The target is a toxin from Microbacterium album, possibly a single domain of it, with this sequence: MMAIEWRSSAFKHYPQEDAEHAIRHRKFVLEHFDIDIEDGKPFDLFIGPARDGRMLEVFINRSAPPVAKVFHVLHLKDKTKRRAREIIEQRKGQTP

The starting design is a 112-residue nanobody: EVQLVESGGGLVQAGGSLRLSCVASGIDVSKRIMAWYRQPPGNERDWVATIKGDKTYYADSVKGRFTVSRDNAKNTLYLQMNSLEPEDTATYYCWDLQYDIWGQGTLVTVSS

Predicted complex (target, then binder):
Amino acid sequence: MMAIEWRSSAFKHYPQEDAEHAIRHRKFVLEHFDIDIEDGKPFDLFIGPARDGRMLEVFINRSAPPVAKVFHVLHLKDKTKRRAREIIEQRKGQTP
Amino acid sequence: EVQLVESGGGLVQAGGSLRLSCVASGIDVSKRIMAWYRQPPGNERDWVATIKGDKTYYADSVKGRFTVSRDNAKNTLYLQMNSLEPEDTATYYCWDLQYDIWGQGTLVTVSS
Repeated sequence: MMAIEWRSSAFKHYPQEDAEHAIRHRKFVLEHFDIDIEDGKPFDLFIGPARDGRMLEVFINRSAPPVAKVFHVLHLKDKTKRRAREIIEQRKGQTP
Repeated sequence: EVQLVESGGGLVQAGGSLRLSCVASGIDVSKRIMAWYRQPPGNERDWVATIKGDKTYYADSVKGRFTVSRDNAKNTLYLQMNSLEPEDTATYYCWDLQYDIWGQGTLVTVSS
């Protein structure tokens, strides 16, 4: 089981309890969605509900197990959905 | 089909230099988020460097010694490795974030 570390800026918009709810009840995970501009390492996209049901996007760096670092929690943006769909479709054509 | 092919590895004395190449096909290197990783013998694959647009990022262990760059005309990603140490011995891999694919790797052996 991974330990979660939280960057303090992650809670600018939503409290930790909503972020935890979204991770626990996640509906979707896309690995290697983008890189963290602070260190250049890839992070994963989690999509799941806040406690009131509002869908959130959560960025989690899991490249140093057993620690998962959460650094972004925000309402799910249309741009994020479109980019995730694009990545999924492109990877389908490259199945090993 | 997207392919990444690494080359330029070999045996080198400590303090020496090597330049690794990653020739891409099926993607335009200039528009990609790409990285170099390495796997020392018997160990996990470690992150080395990332390039995104004009920005470059390096693992602490290689900062100041390694430089990642691109040649867009040749659709090639490079890793220039200077002041090599025995601890740099590993198979080096090129990686594309969007397709989440790796090359076959190229072996670098640094002798003391």

Residues are numbered sequentially along each chain, without an antibody numbering scheme. Every structure and every effect on binding described here comes from computation, not experiment.

The nanobody sits across a strand and loop region of the target and a nearby helix. Its Ile33 (CDR1), Thr50, Lys52 and Tyr57 (CDR2) gather around target Ile35, with Lys52 forming a salt bridge to target Asp34. Framework Trp47 rests on target Gly40 and Lys41. CDR3 spans both regions, its Trp95 touching target His32 and Pro42 while residues 97 to 100 meet the helix around target Gln90 and Arg91. Each design is made from, and compared with, the best so far, called the reference.

What does Gln98Arg do? In CDR3, Gln98 hydrogen-bonds to target Arg83 and Gln90, and through its backbone to Arg91.

Result: Predicted affinity increases, and this design becomes the reference. Arg98 keeps the bonds to target Gln90 and Arg91 and reaches Ile87. The added packing of its long side chain probably outweighs having a positive charge near target Arg83.

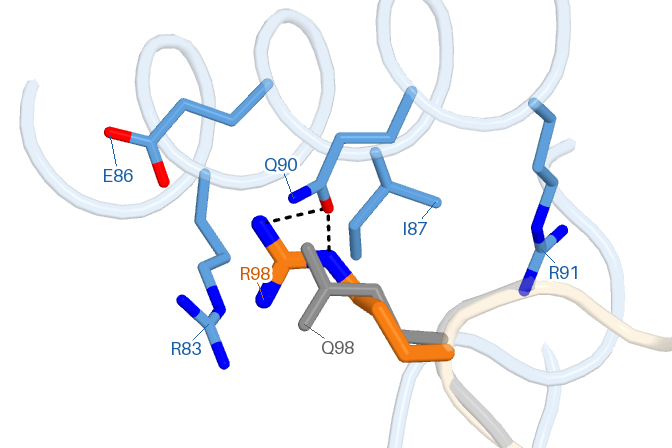
Gln98Arg near target Arg83, Ile87 and Gln90, with the old side chain gray, the new one orange and target residues blue. Only one of the repeated predictions is pictured each time, with dashes for its possible hydrogen bonds; the discussion ignores those that don't recur across predictions.

How does Leu97Phe fare? Leu97, in CDR3, lies against target His32 and Asp34, and its backbone bonds to Arg91.

Result: The design is predicted to bind worse. Phe97 touches target Phe33, Asp34 and Ile35 but leaves His32. Contacts change across the framework, and binder Val2 loses target Gln94, suggesting that the bulky ring shifts the whole nanobody.

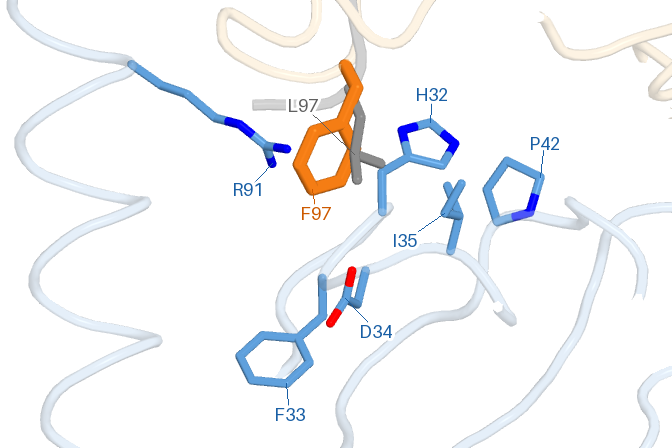
Leu97Phe beside target His32, Phe33, Asp34 and Ile35.

What if Leu97Met is paired with Arg98His? Leu97 contacts target His32 and Asp34, while Arg98 lies along Ile87 and Gln90.

Result: The pair brings a large predicted loss. Met97 touches more of the target but gives up the backbone bond to Arg91. His98 bonds to target Phe33 and Arg83 but loses Gln90. A weaker hold on the helix may be responsible, though neither mutation can be singled out.

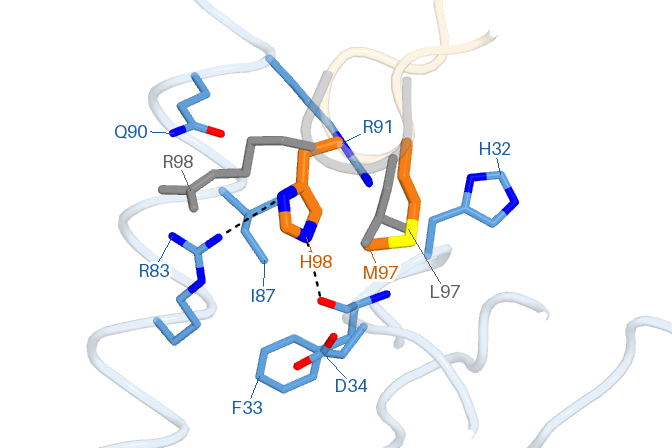
Leu97Met and Arg98His among target His32, Phe33, Arg83 and Gln90.

What comes of Ile33Gln with Arg98Asn? Ile33 rests on target Ile35, and Arg98 on Ile87 and Gln90.

Result: Together they are expected to reduce affinity. Gln33 adds a hydrogen bond to target Asp34, and Asn98 bonds to Arg83 and Gln90. However, the short asparagine no longer packs along the helix, a plausible cost that cannot be separated from the effect of Gln33.

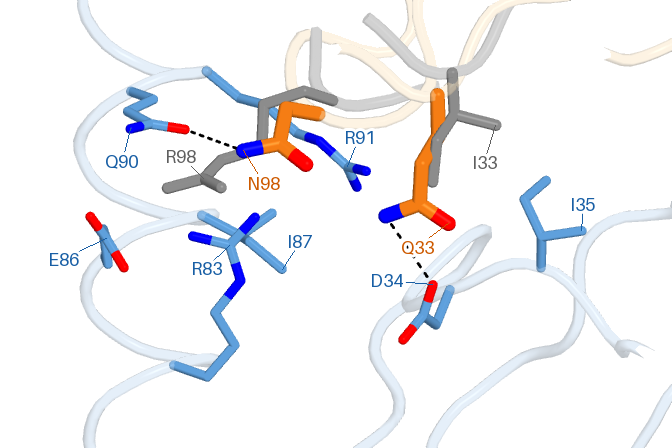
Ile33Gln and Arg98Asn with target Asp34, Ile35, Arg83 and Gln90.

And Arg98Ile on its own? Arg98 both packs against the target helix and hydrogen-bonds to its Gln90.

Result: Predicted affinity decreases. Ile98 still touches target Gln90 but cannot bond to it, and the Ile87 contact disappears. Reach and a polar tip seem to matter more here than removing the like charge near target Arg83.

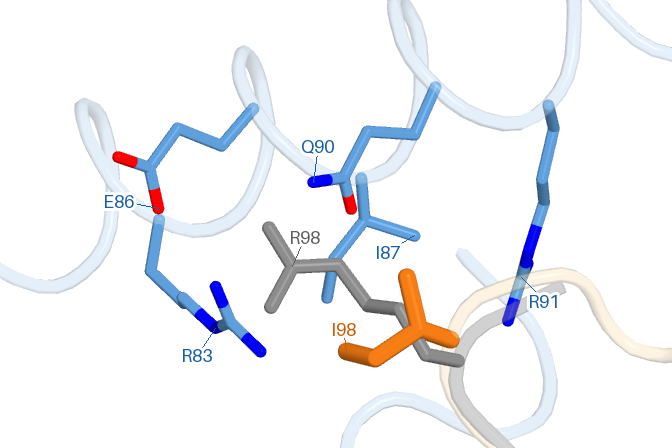
Arg98Ile facing target Arg83, Ile87 and Gln90.

How do Tyr57Phe and Leu97Glu work together? Tyr57 covers target Ile35, Ile37, Asp39 and Gly40 and bonds to the Ile37 backbone. Leu97 sits by target His32 and Asp34.

Result: The design is predicted to bind far worse, with no reliable placement on the target. Glutamate could be repelled by target Asp34, but there are no trustworthy contacts to confirm this.

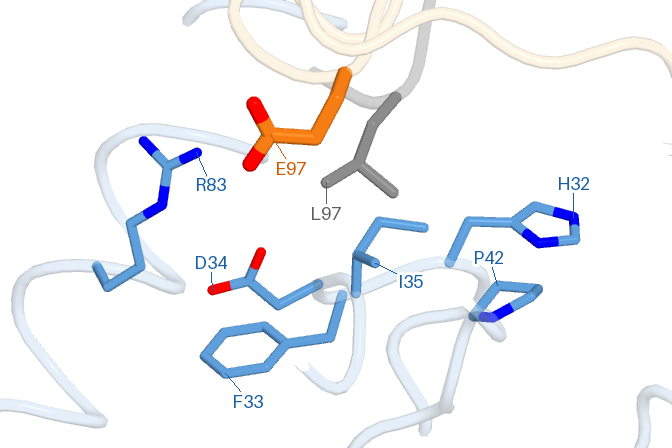
Leu97Glu with target His32, Asp34 and Ile35.

What about Thr50Ser with Leu97Phe? Thr50 touches target Ile35 and Gly40 and bonds to the Gly40 backbone, while Leu97 meets His32 and Asp34.

Result: The predicted loss is large, and the binding geometry is too uncertain to interpret. Leu97Phe alone did less harm, so removing the threonine's methyl group may compound the problem.

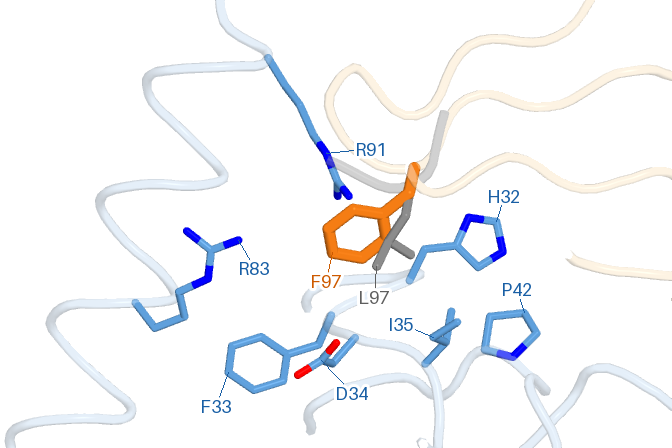
Leu97Phe near target Phe33, Asp34 and Ile35.

What does Tyr57Phe do alone? It removes the hydroxyl from a residue that covers the target loop and bonds to the Ile37 backbone.

Result: Predicted affinity is essentially unchanged, and the reference stays. Phe57 retains the packing without the hydrogen bond, so that bond appears dispensable. This also points to Leu97Glu as the main liability in the earlier pair.

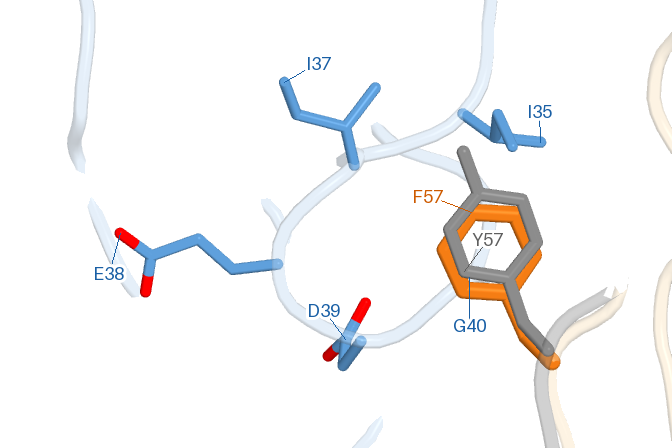
Tyr57Phe over target Ile35, Ile37, Asp39 and Gly40.

What happens with Asp100Ser? Asp100, in CDR3, hydrogen-bonds to target His32 and packs against His32 and Arg91, with the like-charged Glu31 nearby.

Result: This mutation is expected to reduce affinity. Ser100 keeps the hydrogen bond but loses both packing contacts. It is probably too small, and it lacks a negative charge to complement target Arg91.

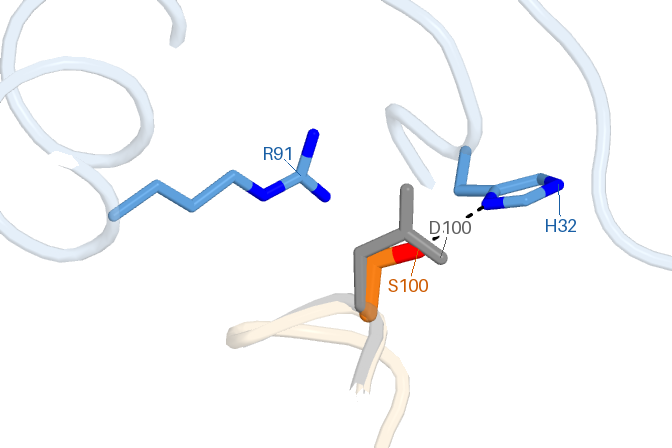
Asp100Ser with target His32 and Arg91.

How does Ile33Thr turn out? The CDR1 isoleucine has a single partner, target Ile35.

Result: There is a predicted gain, making this the new reference. Thr33 still touches target Ile35, and binder Lys52 regains the salt bridge to Asp34 seen in the starting design. That bridge also returned in poorer designs, so the contacts do not fully explain the gain.

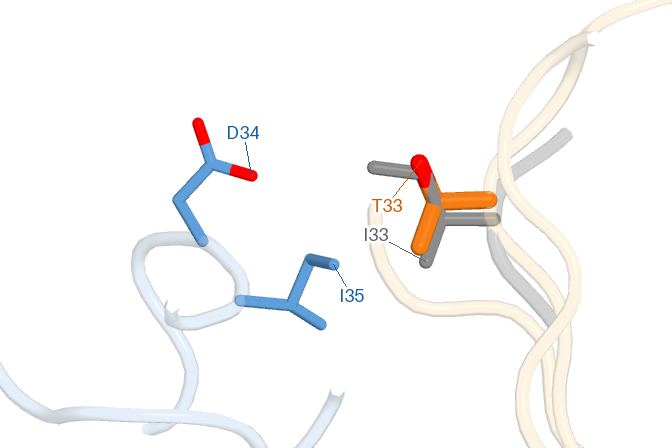
Ile33Thr beside target Asp34 and Ile35.

What is the effect of Leu97Tyr? Leu97 fits against target His32 and Asp34, its backbone bonded to Arg91.

Result: Predicted affinity decreases sharply, and no dependable model of the complex emerges. Crowding by an aromatic ring would be consistent with the phenylalanine result, but remains a guess.

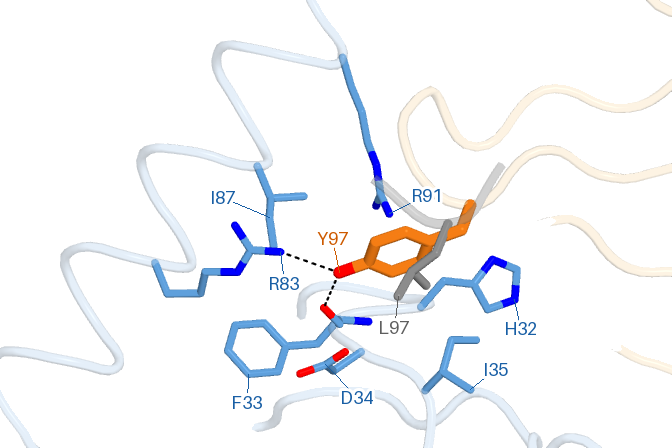
Leu97Tyr among target His32, Phe33, Asp34 and Arg91.

What about Asp100Thr? Asp100 bonds to target His32 and also lies against Arg91.

Result: The design is predicted to bind much worse. Thr100 touches target His32 but has neither the hydrogen bond nor the Arg91 contact. Losing both may explain why it costs more than serine did.

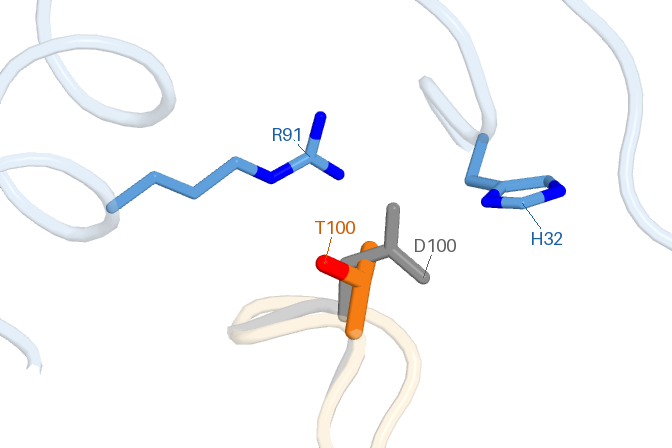
Asp100Thr near target His32 and Arg91.

What follows from Tyr57Ile with Tyr99Leu? Tyr57 spreads over the target from Ile35 to Gly40, and Tyr99, in CDR3, rests on target Gln90 and Gln94.

Result: The pair is expected to enhance affinity and becomes the reference. Ile57 touches only target Ile37 and Gly40, and Leu99 only Gln90. Meanwhile, binder Trp47 gains contact with target Asp39 and a bond to the Gly40 backbone, and Leu97 reaches target Ile35. Smaller side chains may let their neighbors settle closer, though neither mutation can be credited alone.

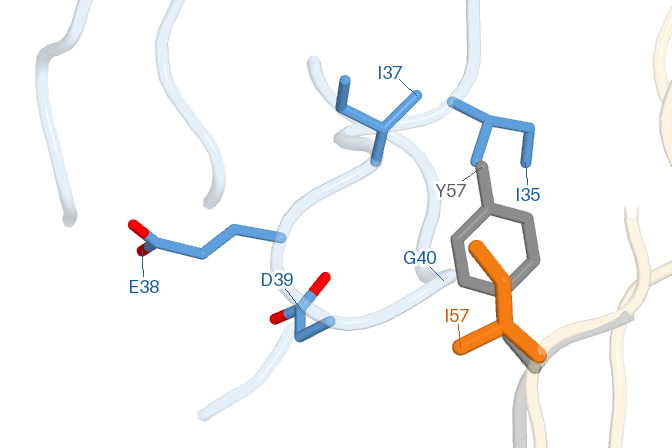
Tyr57Ile beside target Ile35, Ile37, Asp39 and Gly40.

How does Asp100Leu compare? Asp100 combines a hydrogen bond to target His32 with packing on His32 and Arg91.

Result: A loss is predicted. Leu100 preserves the packing but cannot make the hydrogen bond. Taken with serine and threonine, this suggests that the position needs both, perhaps helped by aspartate's charge.

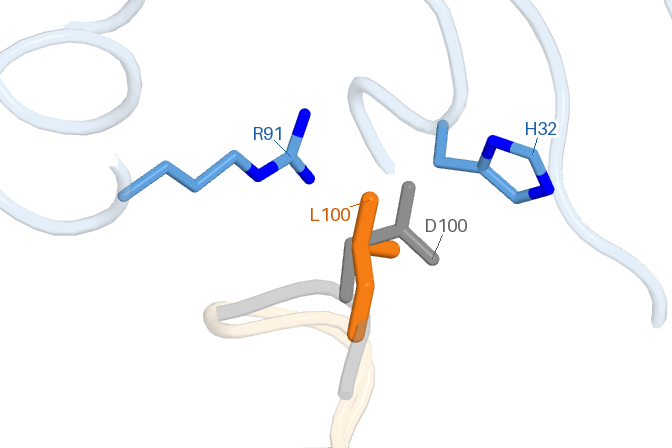
Asp100Leu with target His32 and Arg91.

What do Ile57Phe and Leu97Phe do together? Ile57 contacts target Ile37 and Gly40, while Leu97 now touches His32, Asp34 and Ile35.

Result: Predicted affinity decreases. Phe57 trades target Ile37 for Asp39, Phe97 trades His32 for Phe33, and binder Trp47 loses its bond to Gly40. The framework shifts much as it did with Leu97Phe alone, suggesting that Phe97 contributes again.

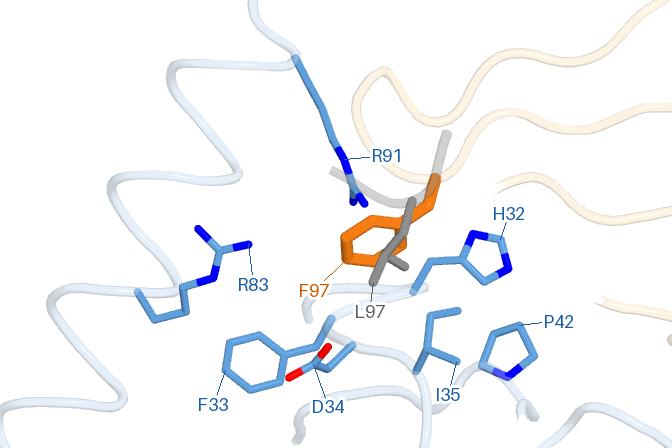
Leu97Phe against target Phe33, Asp34 and Ile35.

And Leu97Arg? Leu97 offers a compact nonpolar side chain to target His32, Asp34 and Ile35.

Result: This brings a large predicted loss. Arg97 keeps those contacts and bonds to the target Phe33 backbone, but places its charge near Arg83, while binder Arg98 loses target Ile87. Repulsion and displacement of its neighbor probably outweigh the new bond.

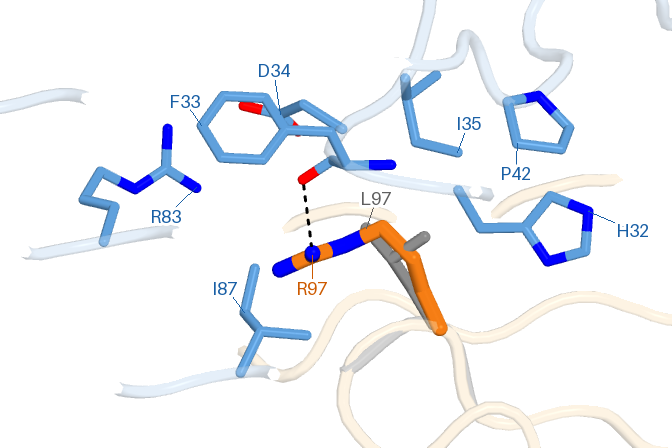
Leu97Arg among target Phe33, Asp34, Arg83 and Ile87.

What does Lys55Tyr change? Lys55, in CDR2, only grazes target Ile37.

Result: Predicted affinity holds about level, so the mutation is not kept. Tyr55 packs against target Ile37 and bonds to its backbone. These contacts may add little because they lie at the edge of the interface.

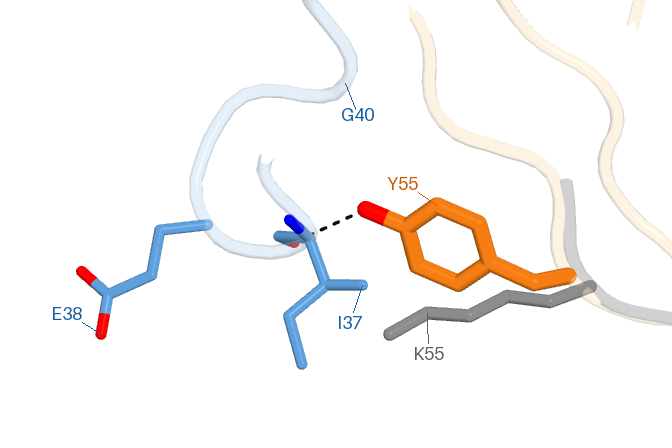
Lys55Tyr near target Ile37, Glu38 and Gly40.

The best design overall carries Ile33Thr, Tyr57Ile, Gln98Arg and Tyr99Leu. It is predicted to bind far better than the starting design, with a confidently modelled interface: EVQLVESGGGLVQAGGSLRLSCVASGIDVSKRTMAWYRQPPGNERDWVATIKGDKTIYADSVKGRFTVSRDNAKNTLYLQMNSLEPEDTATYYCWDLRLDIWGQGTLVTVSS

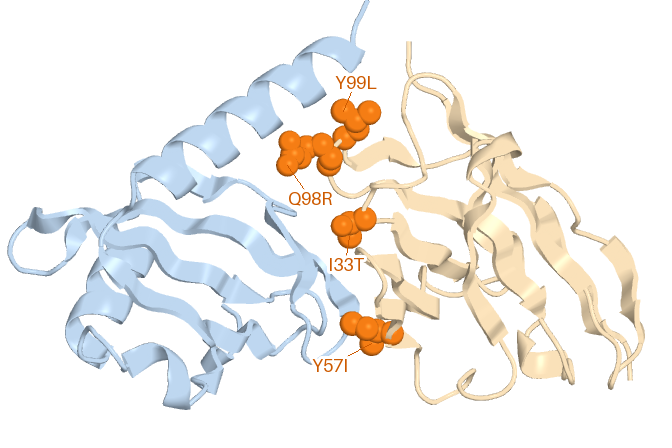
The final complex, with the target pale blue, the binder pale orange and side chains that differ from the start as orange spheres.

For this target, the predictions favor a binder whose CDR3 links the region around target His32 to the helix. They favor leucine at binder position 97, a long, hydrogen-bonding arginine at 98 to reach target Ile87 and Gln90, and aspartate at 100 to engage target His32 and Arg91. Threonine is preferred at 33, and isoleucine at 57 with leucine at 99 is favored as a pair. Binder Trp47, Thr50, Lys52 and Trp95 supply further contacts, though none was varied alone.

The predictions argue against aromatic or charged residues at 97, shorter side chains at 98, and replacements at 100 that sacrifice either packing or the hydrogen bond. Extra hydrogen bonds to the target Ile37 backbone bring no clear predicted benefit.